Designing a minibinder against the small ubiquitin-related modifier

A protein surface formed by a β-strand and a neighbouring helix poses a mixed chemical problem. A partner must satisfy exposed backbone groups, cover nonpolar side chains and accommodate charges that water already solvates well. The target here, the small ubiquitin-related modifier (SUMO), presented such a site to a 69-residue minibinder. All structures and effects on binding described here came from computer prediction, not from experiments at the bench.

Target sequence: MADDAAQAGDNAEYIKIKVVGQDSNEVHFRVKYGTSMAKLKKSYADRTGVAVNSLRFLFDGRRINDDDTPKTLEMEDDDVIEVYQEQLGGF

Starting binder sequence: SSDGPVIVALKGGRVFVQDPDGDVALEYDVKKLTKEDKRFIIRKIRNRYKRISPEERKPHLEIIRLLLQ

Predicted starting complex, target first:
Amino acid sequence: MADDAAQAGDNAEYIKIKVVGQDSNEVHFRVKYGTSMAKLKKSYADRTGVAVNSLRFLFDGRRINDDDTPKTLEMEDDDVIEVYQEQLGGF
Amino acid sequence: SSDGPVIVALKGGRVFVQDPDGDVALEYDVKKLTKEDKRFIIRKIRNRYKRISPEERKPHLEIIRLLLQ
Repeated sequence: MADDAAQAGDNAEYIKIKVVGQDSNEVHFRVKYGTSMAKLKKSYADRTGVAVNSLRFLFDGRRINDDDTPKTLEMEDDDVIEVYQEQLGGF
Repeated sequence: SSDGPVIVALKGGRVFVQDPDGDVALEYDVKKLTKEDKRFIIRKIRNRYKRISPEERKPHLEIIRLLLQ
């Protein structure tokens, strides 16, 4: 129900993550600590209208894998993820 | 745990677009919404409309009214 979505606002179960693209696109997320980062990637791709496999997501300069979570990445509130165009084998 | 439609909610001057499981939510400040944000949020509400009860529609109508002015 709509009330469940509202619980993400100030709930300590969630952390705030800012996802920053290279074109001044900045998207704000609230994510449960144990959530697969694949879900965040898909939500970002859906919001921005691009294919998720066209993007790479970095935290502290390291690529975020689908099986990562905020817990395994040791993320804290207000941490930043950077998004770049995925390099597709280029000749 | 399902592929249900996303949930849209308004609380404390913020709009949330959330997976049904509650794992991930997009968060928007109502006062800083861009045209693209509004278009995205309205699309999500429309996709959900036929799956919600009349009582649940009131909060969604409030959000749409806010986004359209």

In the starting model, the binder's third strand and the loop before it made backbone hydrogen bonds with target His28, Arg30 and Lys32, while the binder's first helix met Asp46 and Arg47 of the target helix. Each design introduced one or more swaps into the template, meaning the best binder up to that point.

1. D37Y/F40W altered the binder's first helix, where Asp37 formed a salt bridge with target Arg47 and Phe40 lay against target Asp46 and Arg47. The design was predicted to bind much more weakly and was set aside. No reliable binding arrangement emerged. Losing the charge pair, adding bulk, or both may have been responsible.

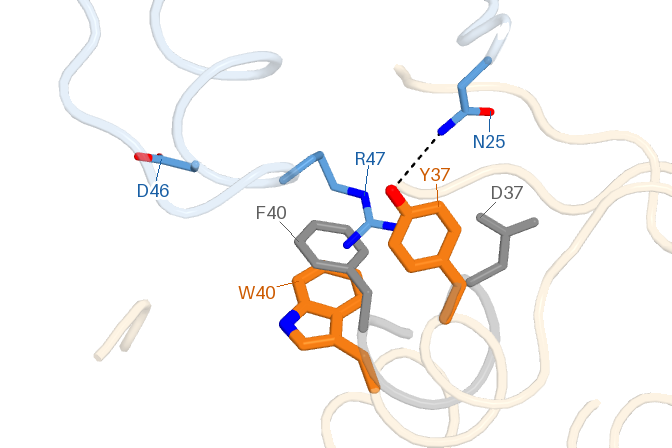
The D37Y/F40W swaps, with old side chains in gray, new ones in orange, and target Asn25, Asp46 and Arg47 in blue. In every panel, a dashed line is a polar contact in that particular model; the description keeps to bonds found in a majority of the models.

2. A9D/A25T replaced binder Ala9, which touched target Ala5 from the first strand, and binder Ala25, whose backbone paired with target Arg30 from the third. Predicted affinity rose, and this design became the template. Thr25 kept the backbone pairing, while Asp9 had no steady partner. Elsewhere, binder Asp19 gained a salt bridge to target Lys39 and binder Arg43 gained one to target Asp46, although binder Asp23 lost a backbone hydrogen bond to target Thr35. The benefit may have been indirect, and neither swap could be credited alone.

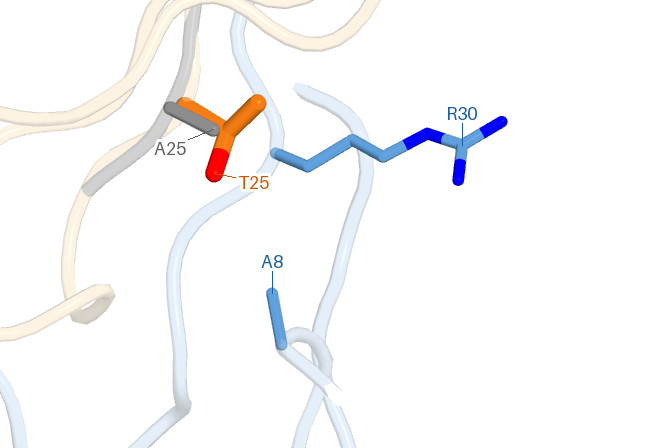
The A25T swap with target Ala8 and Arg30.

3. K44H exchanged a lysine in the binder's first helix that formed a salt bridge with target Asp46. Predicted affinity fell, so the lysine stayed. His44 made no lasting contact, and binder Phe40 and Arg43 also lost their hold on target Asp46. Histidine is shorter than lysine and mostly uncharged at neutral pH, which probably made it a poor partner for the carboxylate.

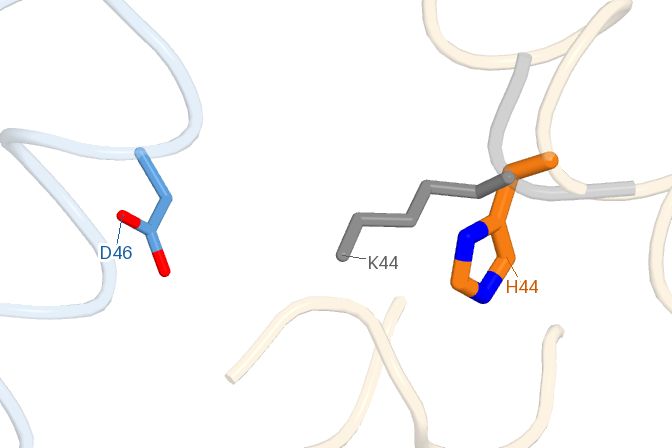
The K44H swap with target Asp46.

4. D23T/R43A/K44R changed a loop and the first helix together. Binder Asp23 had paired with the backbone of target Lys32, formed salt bridges with target Lys32 and Lys39, and touched target Thr35. Binder Arg43 and Lys44 had both paired with target Asp46. This design was predicted to bind far more weakly and was dropped. Thr23 offered only a hydrogen bond to target Lys39, Ala43 and Arg44 made no steady contacts, and binder Phe40 no longer lay against target Asp46. Lost charge pairing in both regions was the likely cause, even though position 44 remained positive.

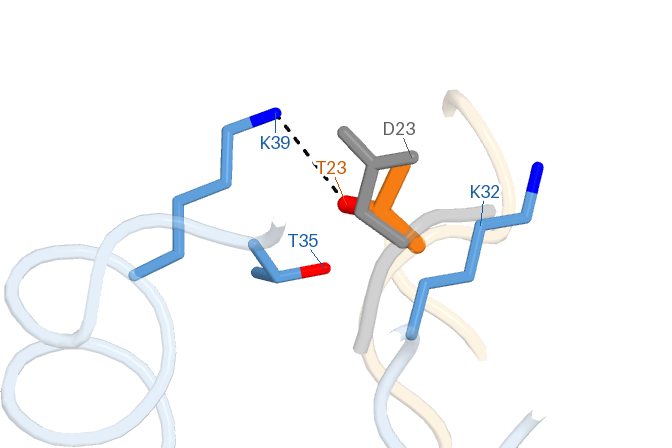
The D23T swap with target Lys32, Thr35 and Lys39.

5. L26M replaced a leucine in the binder's third strand that rested on target Phe29. The design was predicted to bind more tightly and became the template. Met26 kept that contact and also reached target Val27, Ser43 and Arg47. Its longer, unbranched and flexible side chain apparently fitted the space between the target's strand and helix better than leucine did.

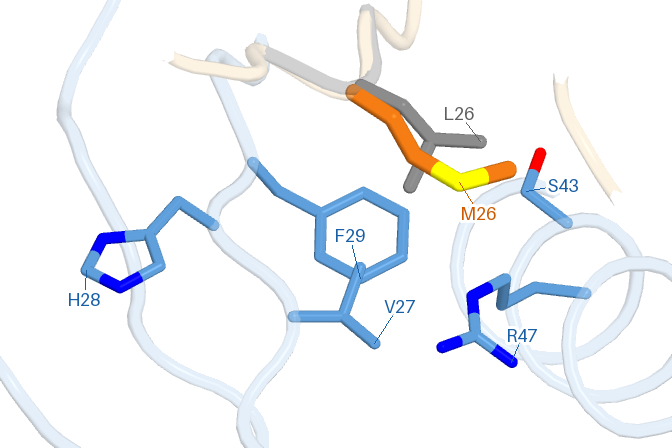
The L26M swap with target Val27, His28, Phe29, Ser43 and Arg47.

6. T25Y/M26E changed that methionine along with binder Thr25, the backbone partner of target Arg30. Predicted affinity fell steeply, and the template stood. Tyr25 preserved the pairing and touched target Tyr14, but Glu26 contacted only target Phe29, and binder Val24 parted from target Leu40. Placing a carboxylate in a partly nonpolar space was a plausible cost, though the tyrosine may have contributed.

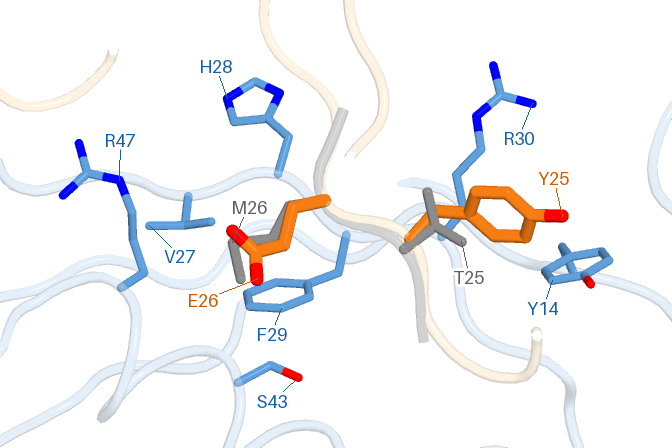
The T25Y/M26E swaps with target Tyr14, Val27, Phe29, Arg30, Ser43 and Arg47.

7. M26R/F40L replaced binder Met26, which spanned the target's strand and helix, and binder Phe40, which covered target Asp46 and Arg47. The design was predicted to bind much more weakly and was discarded. The model could not place it with confidence. Arg26 may have been repelled by target Arg47, and the smaller leucine may have supplied too little packing surface.

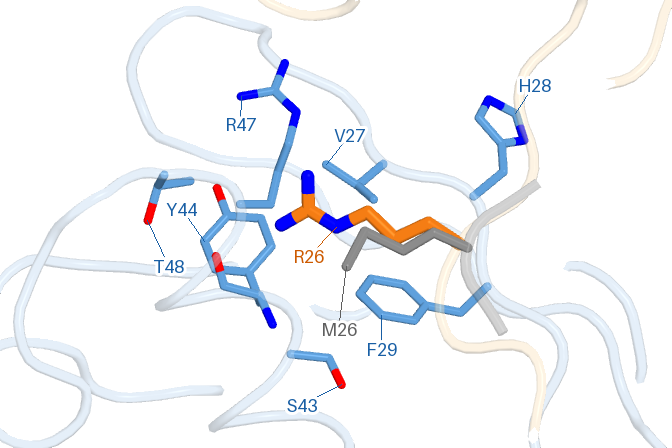
The M26R swap laid onto the template's pose, with target residues including Val27, Phe29, Ser43, Tyr44 and Arg47.

8. D19L/T25F put nonpolar side chains at binder Asp19, a loop residue that by now only grazed target Lys39, and at binder Thr25, paired with target Arg30. A large fall in predicted affinity left the template unchanged. Leu19 touched target Ser43, and Phe25 kept the backbone pairing while meeting target Ala8 and Tyr14. Binder Ile7 reached target Asp4, but binder Val24 lost target Leu40, and binder Arg14 approached the similarly charged target Arg30. The added contacts may have come at the price of a poorer overall fit.

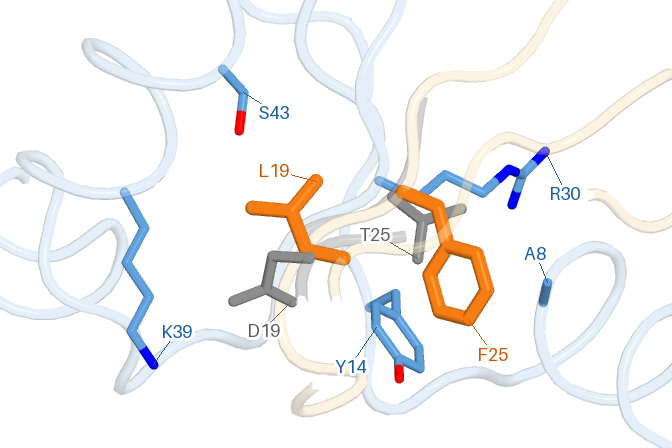
The D19L/T25F swaps, with the old binder laid onto the new pose beside target Ala8, Tyr14, Arg30, Lys39 and Ser43.

9. D21E lengthened a binder loop residue that formed a salt bridge with target Lys39. Predicted affinity was essentially unchanged, and the template kept Asp21. Glu21 made the same bridge, suggesting that either length of acidic side chain could serve here.

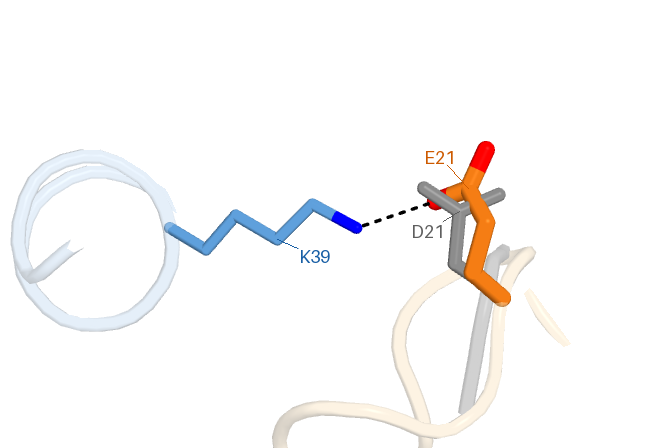
The D21E swap with target Lys39.

10. D19S/F40L/K44A replaced binder Asp19, marginally in contact with target Lys39; binder Phe40, lying on target Asp46 and Arg47; and binder Lys44, paired with target Asp46. The design was predicted to bind far more weakly and was not kept. Ser19 and Ala44 had no steady partners, and Leu40 touched only target Arg47. Reduced contact with target Asp46 was a likely contributor, as in design 3.

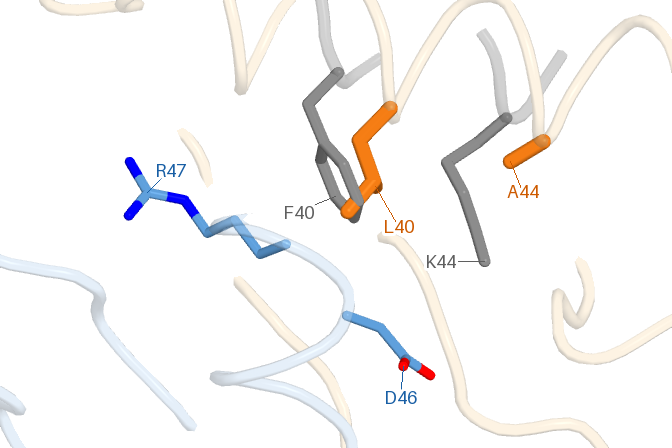
The F40L/K44A swaps with target Asp46 and Arg47.

11. G22L added a side chain to a binder loop glycine that had a backbone hydrogen bond with target Tyr14. Predicted affinity fell sharply, so the glycine was retained. Leu22 met target Lys42 and Ser43, but binder Asp21 lost its salt bridge to target Lys39, and binder Asp23 lost its backbone pairing with target Lys32 and its contact with target Thr35. Glycine's small size or backbone freedom probably allowed the loop to position these neighbours.

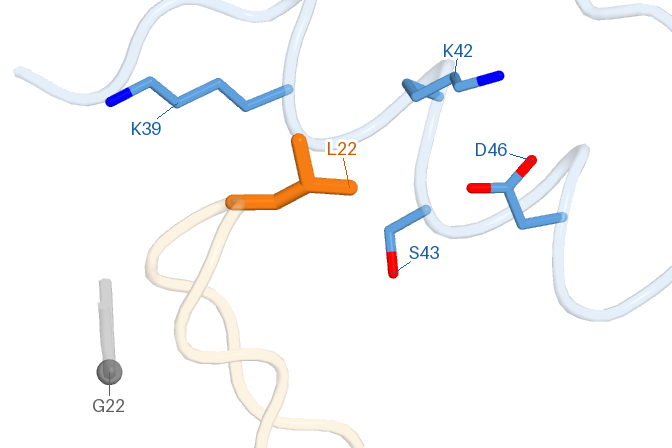
The G22L swap, with the old binder laid onto the new pose beside target Lys39, Lys42, Ser43 and Asp46.

12. D19I/E36R/F40E changed binder Asp19 and the first-helix residue Glu36, which lightly brushed target Lys39 and Arg47 respectively, together with binder Phe40, which lay over target Asp46 and Arg47. The design was predicted to bind much more weakly and was set aside. It gave no dependable complex to inspect. Glu40 near target Asp46 and Arg36 near target Arg47 could each have introduced repulsion, in addition to the loss of the ring.

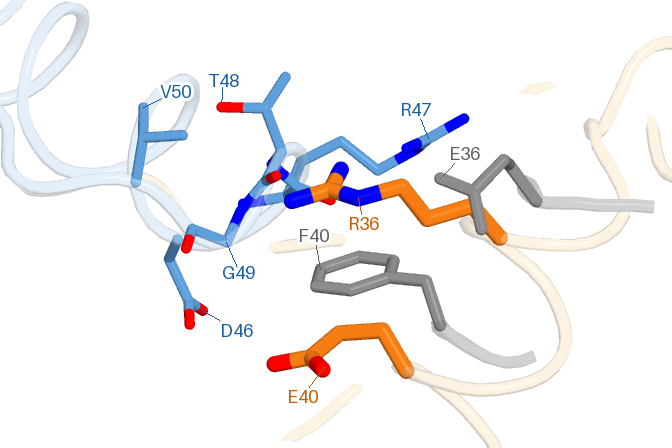
The E36R/F40E swaps laid onto the template's pose, with target Asp46, Arg47, Thr48, Gly49 and Val50.

13. D19W/D37Y/F40D replaced binder Asp19, at the fringe of target Lys39; binder Asp37, the charge partner of target Arg47; and binder Phe40, set against target Asp46 and Arg47. Predicted affinity fell greatly, and the template stood. The binder's placement was again uncertain. As in design 1, disturbing both the salt bridge and the packing at target Arg47 was a possible explanation.

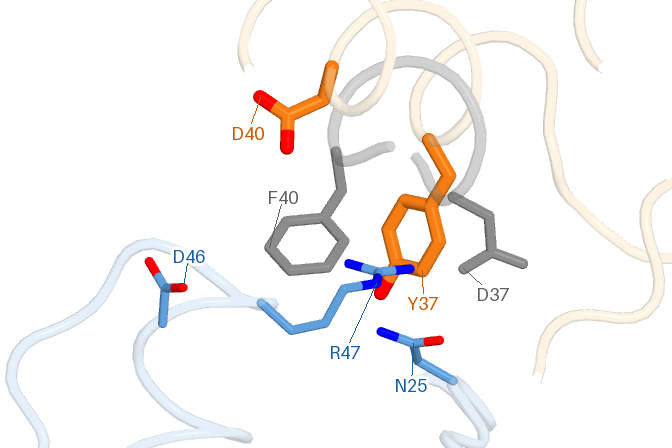
The D37Y/F40D swaps laid onto the template's pose, with target Asn25, Asp46 and Arg47.

14. G13L/Y28F/D29K altered the binder's second and third strands. Gly13 and Asp29 had no steady target contacts, and Tyr28 only skimmed target Val27 and Arg47. The design was predicted to bind more tightly and became the template. None of the new side chains engaged the target steadily, and binder Arg14 moved close to the similarly charged target Arg30. The contacts did not explain the gain.

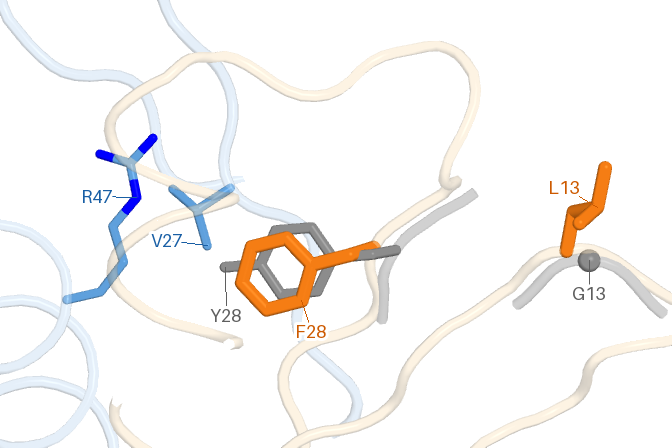
The G13L/Y28F swaps with target Val27 and Arg47.

15. R14E/D19E/E36W reversed the charge of binder Arg14, near target Arg30, and changed two acidic residues. In this template, binder Asp19 formed a salt bridge with target Lys39, while binder Glu36 formed one with target Arg47 and lay against target Arg47 and Thr48. Predicted affinity fell steeply, and the swaps were dropped. Glu14 found no steady partner, Glu19 hydrogen-bonded to target Ser43 instead, and Trp36 touched only target Thr48. The lost salt bridges probably outweighed any relief from repulsion.

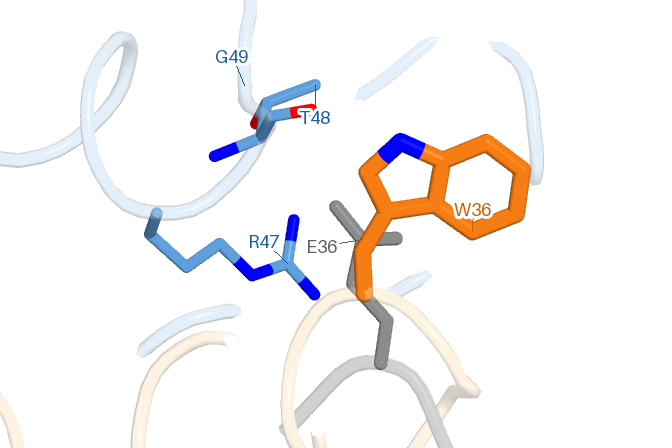
The E36W swap with target Arg47, Thr48 and Gly49.

16. S2P replaced a loop serine near the binder's amino terminus that had no steady contact with the target. Predicted affinity stayed about level, and the template kept Ser2. Pro2 likewise had no partner, consistent with a position outside the interface.

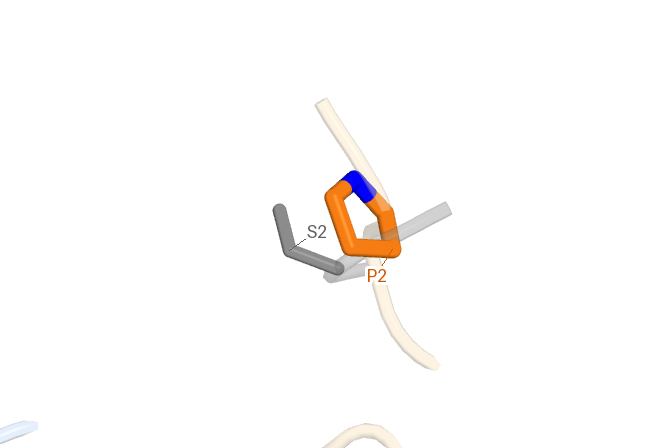
The S2P swap, with no target residue near enough to be drawn.

The best binder overall was design 14, which carried A9D/G13L/A25T/L26M/Y28F/D29K. It was predicted to bind far more tightly than the starting binder, and its interface was modelled with confidence.

Final binder sequence: SSDGPVIVDLKGLRVFVQDPDGDVTMEFKVKKLTKEDKRFIIRKIRNRYKRISPEERKPHLEIIRLLLQ

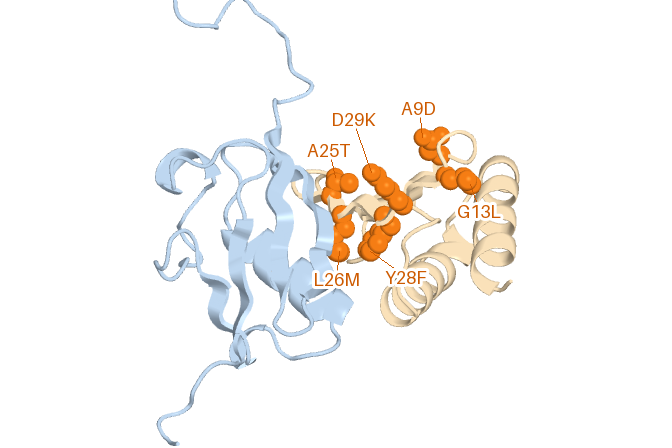
The whole final complex, with the target in pale blue, the binder in pale orange, and side chains that differ from the start as orange spheres.

The predictions favored a binder that paired its backbone with the target strand, through binder Asp23, Thr25 and Glu27, and packed nonpolar side chains between the target's strand and helix. Binder Val24 and Met26 supplied that packing, and the flexible methionine was the only improvement traced to a single swap.

Around this core, the predictions favored complementary charges. Acidic binder residues at 19, 21 and 23 met target Lys39, with Asp23 also reaching target Lys32, and binder Glu27 met target Arg30. On the binder's first helix, acids at 36 and 37 paired with target Arg47, Arg43 and Lys44 paired with target Asp46, and Phe40 lay across both target residues.

The changes to avoid, on these predictions, were a bulky replacement for binder Gly22 and the loss of binder Lys44, each supported by a single swap. Charged residues at binder position 26, aromatic rings at 25 and replacements for Phe40 also accompanied much weaker predicted binding, although they were tested only alongside other swaps.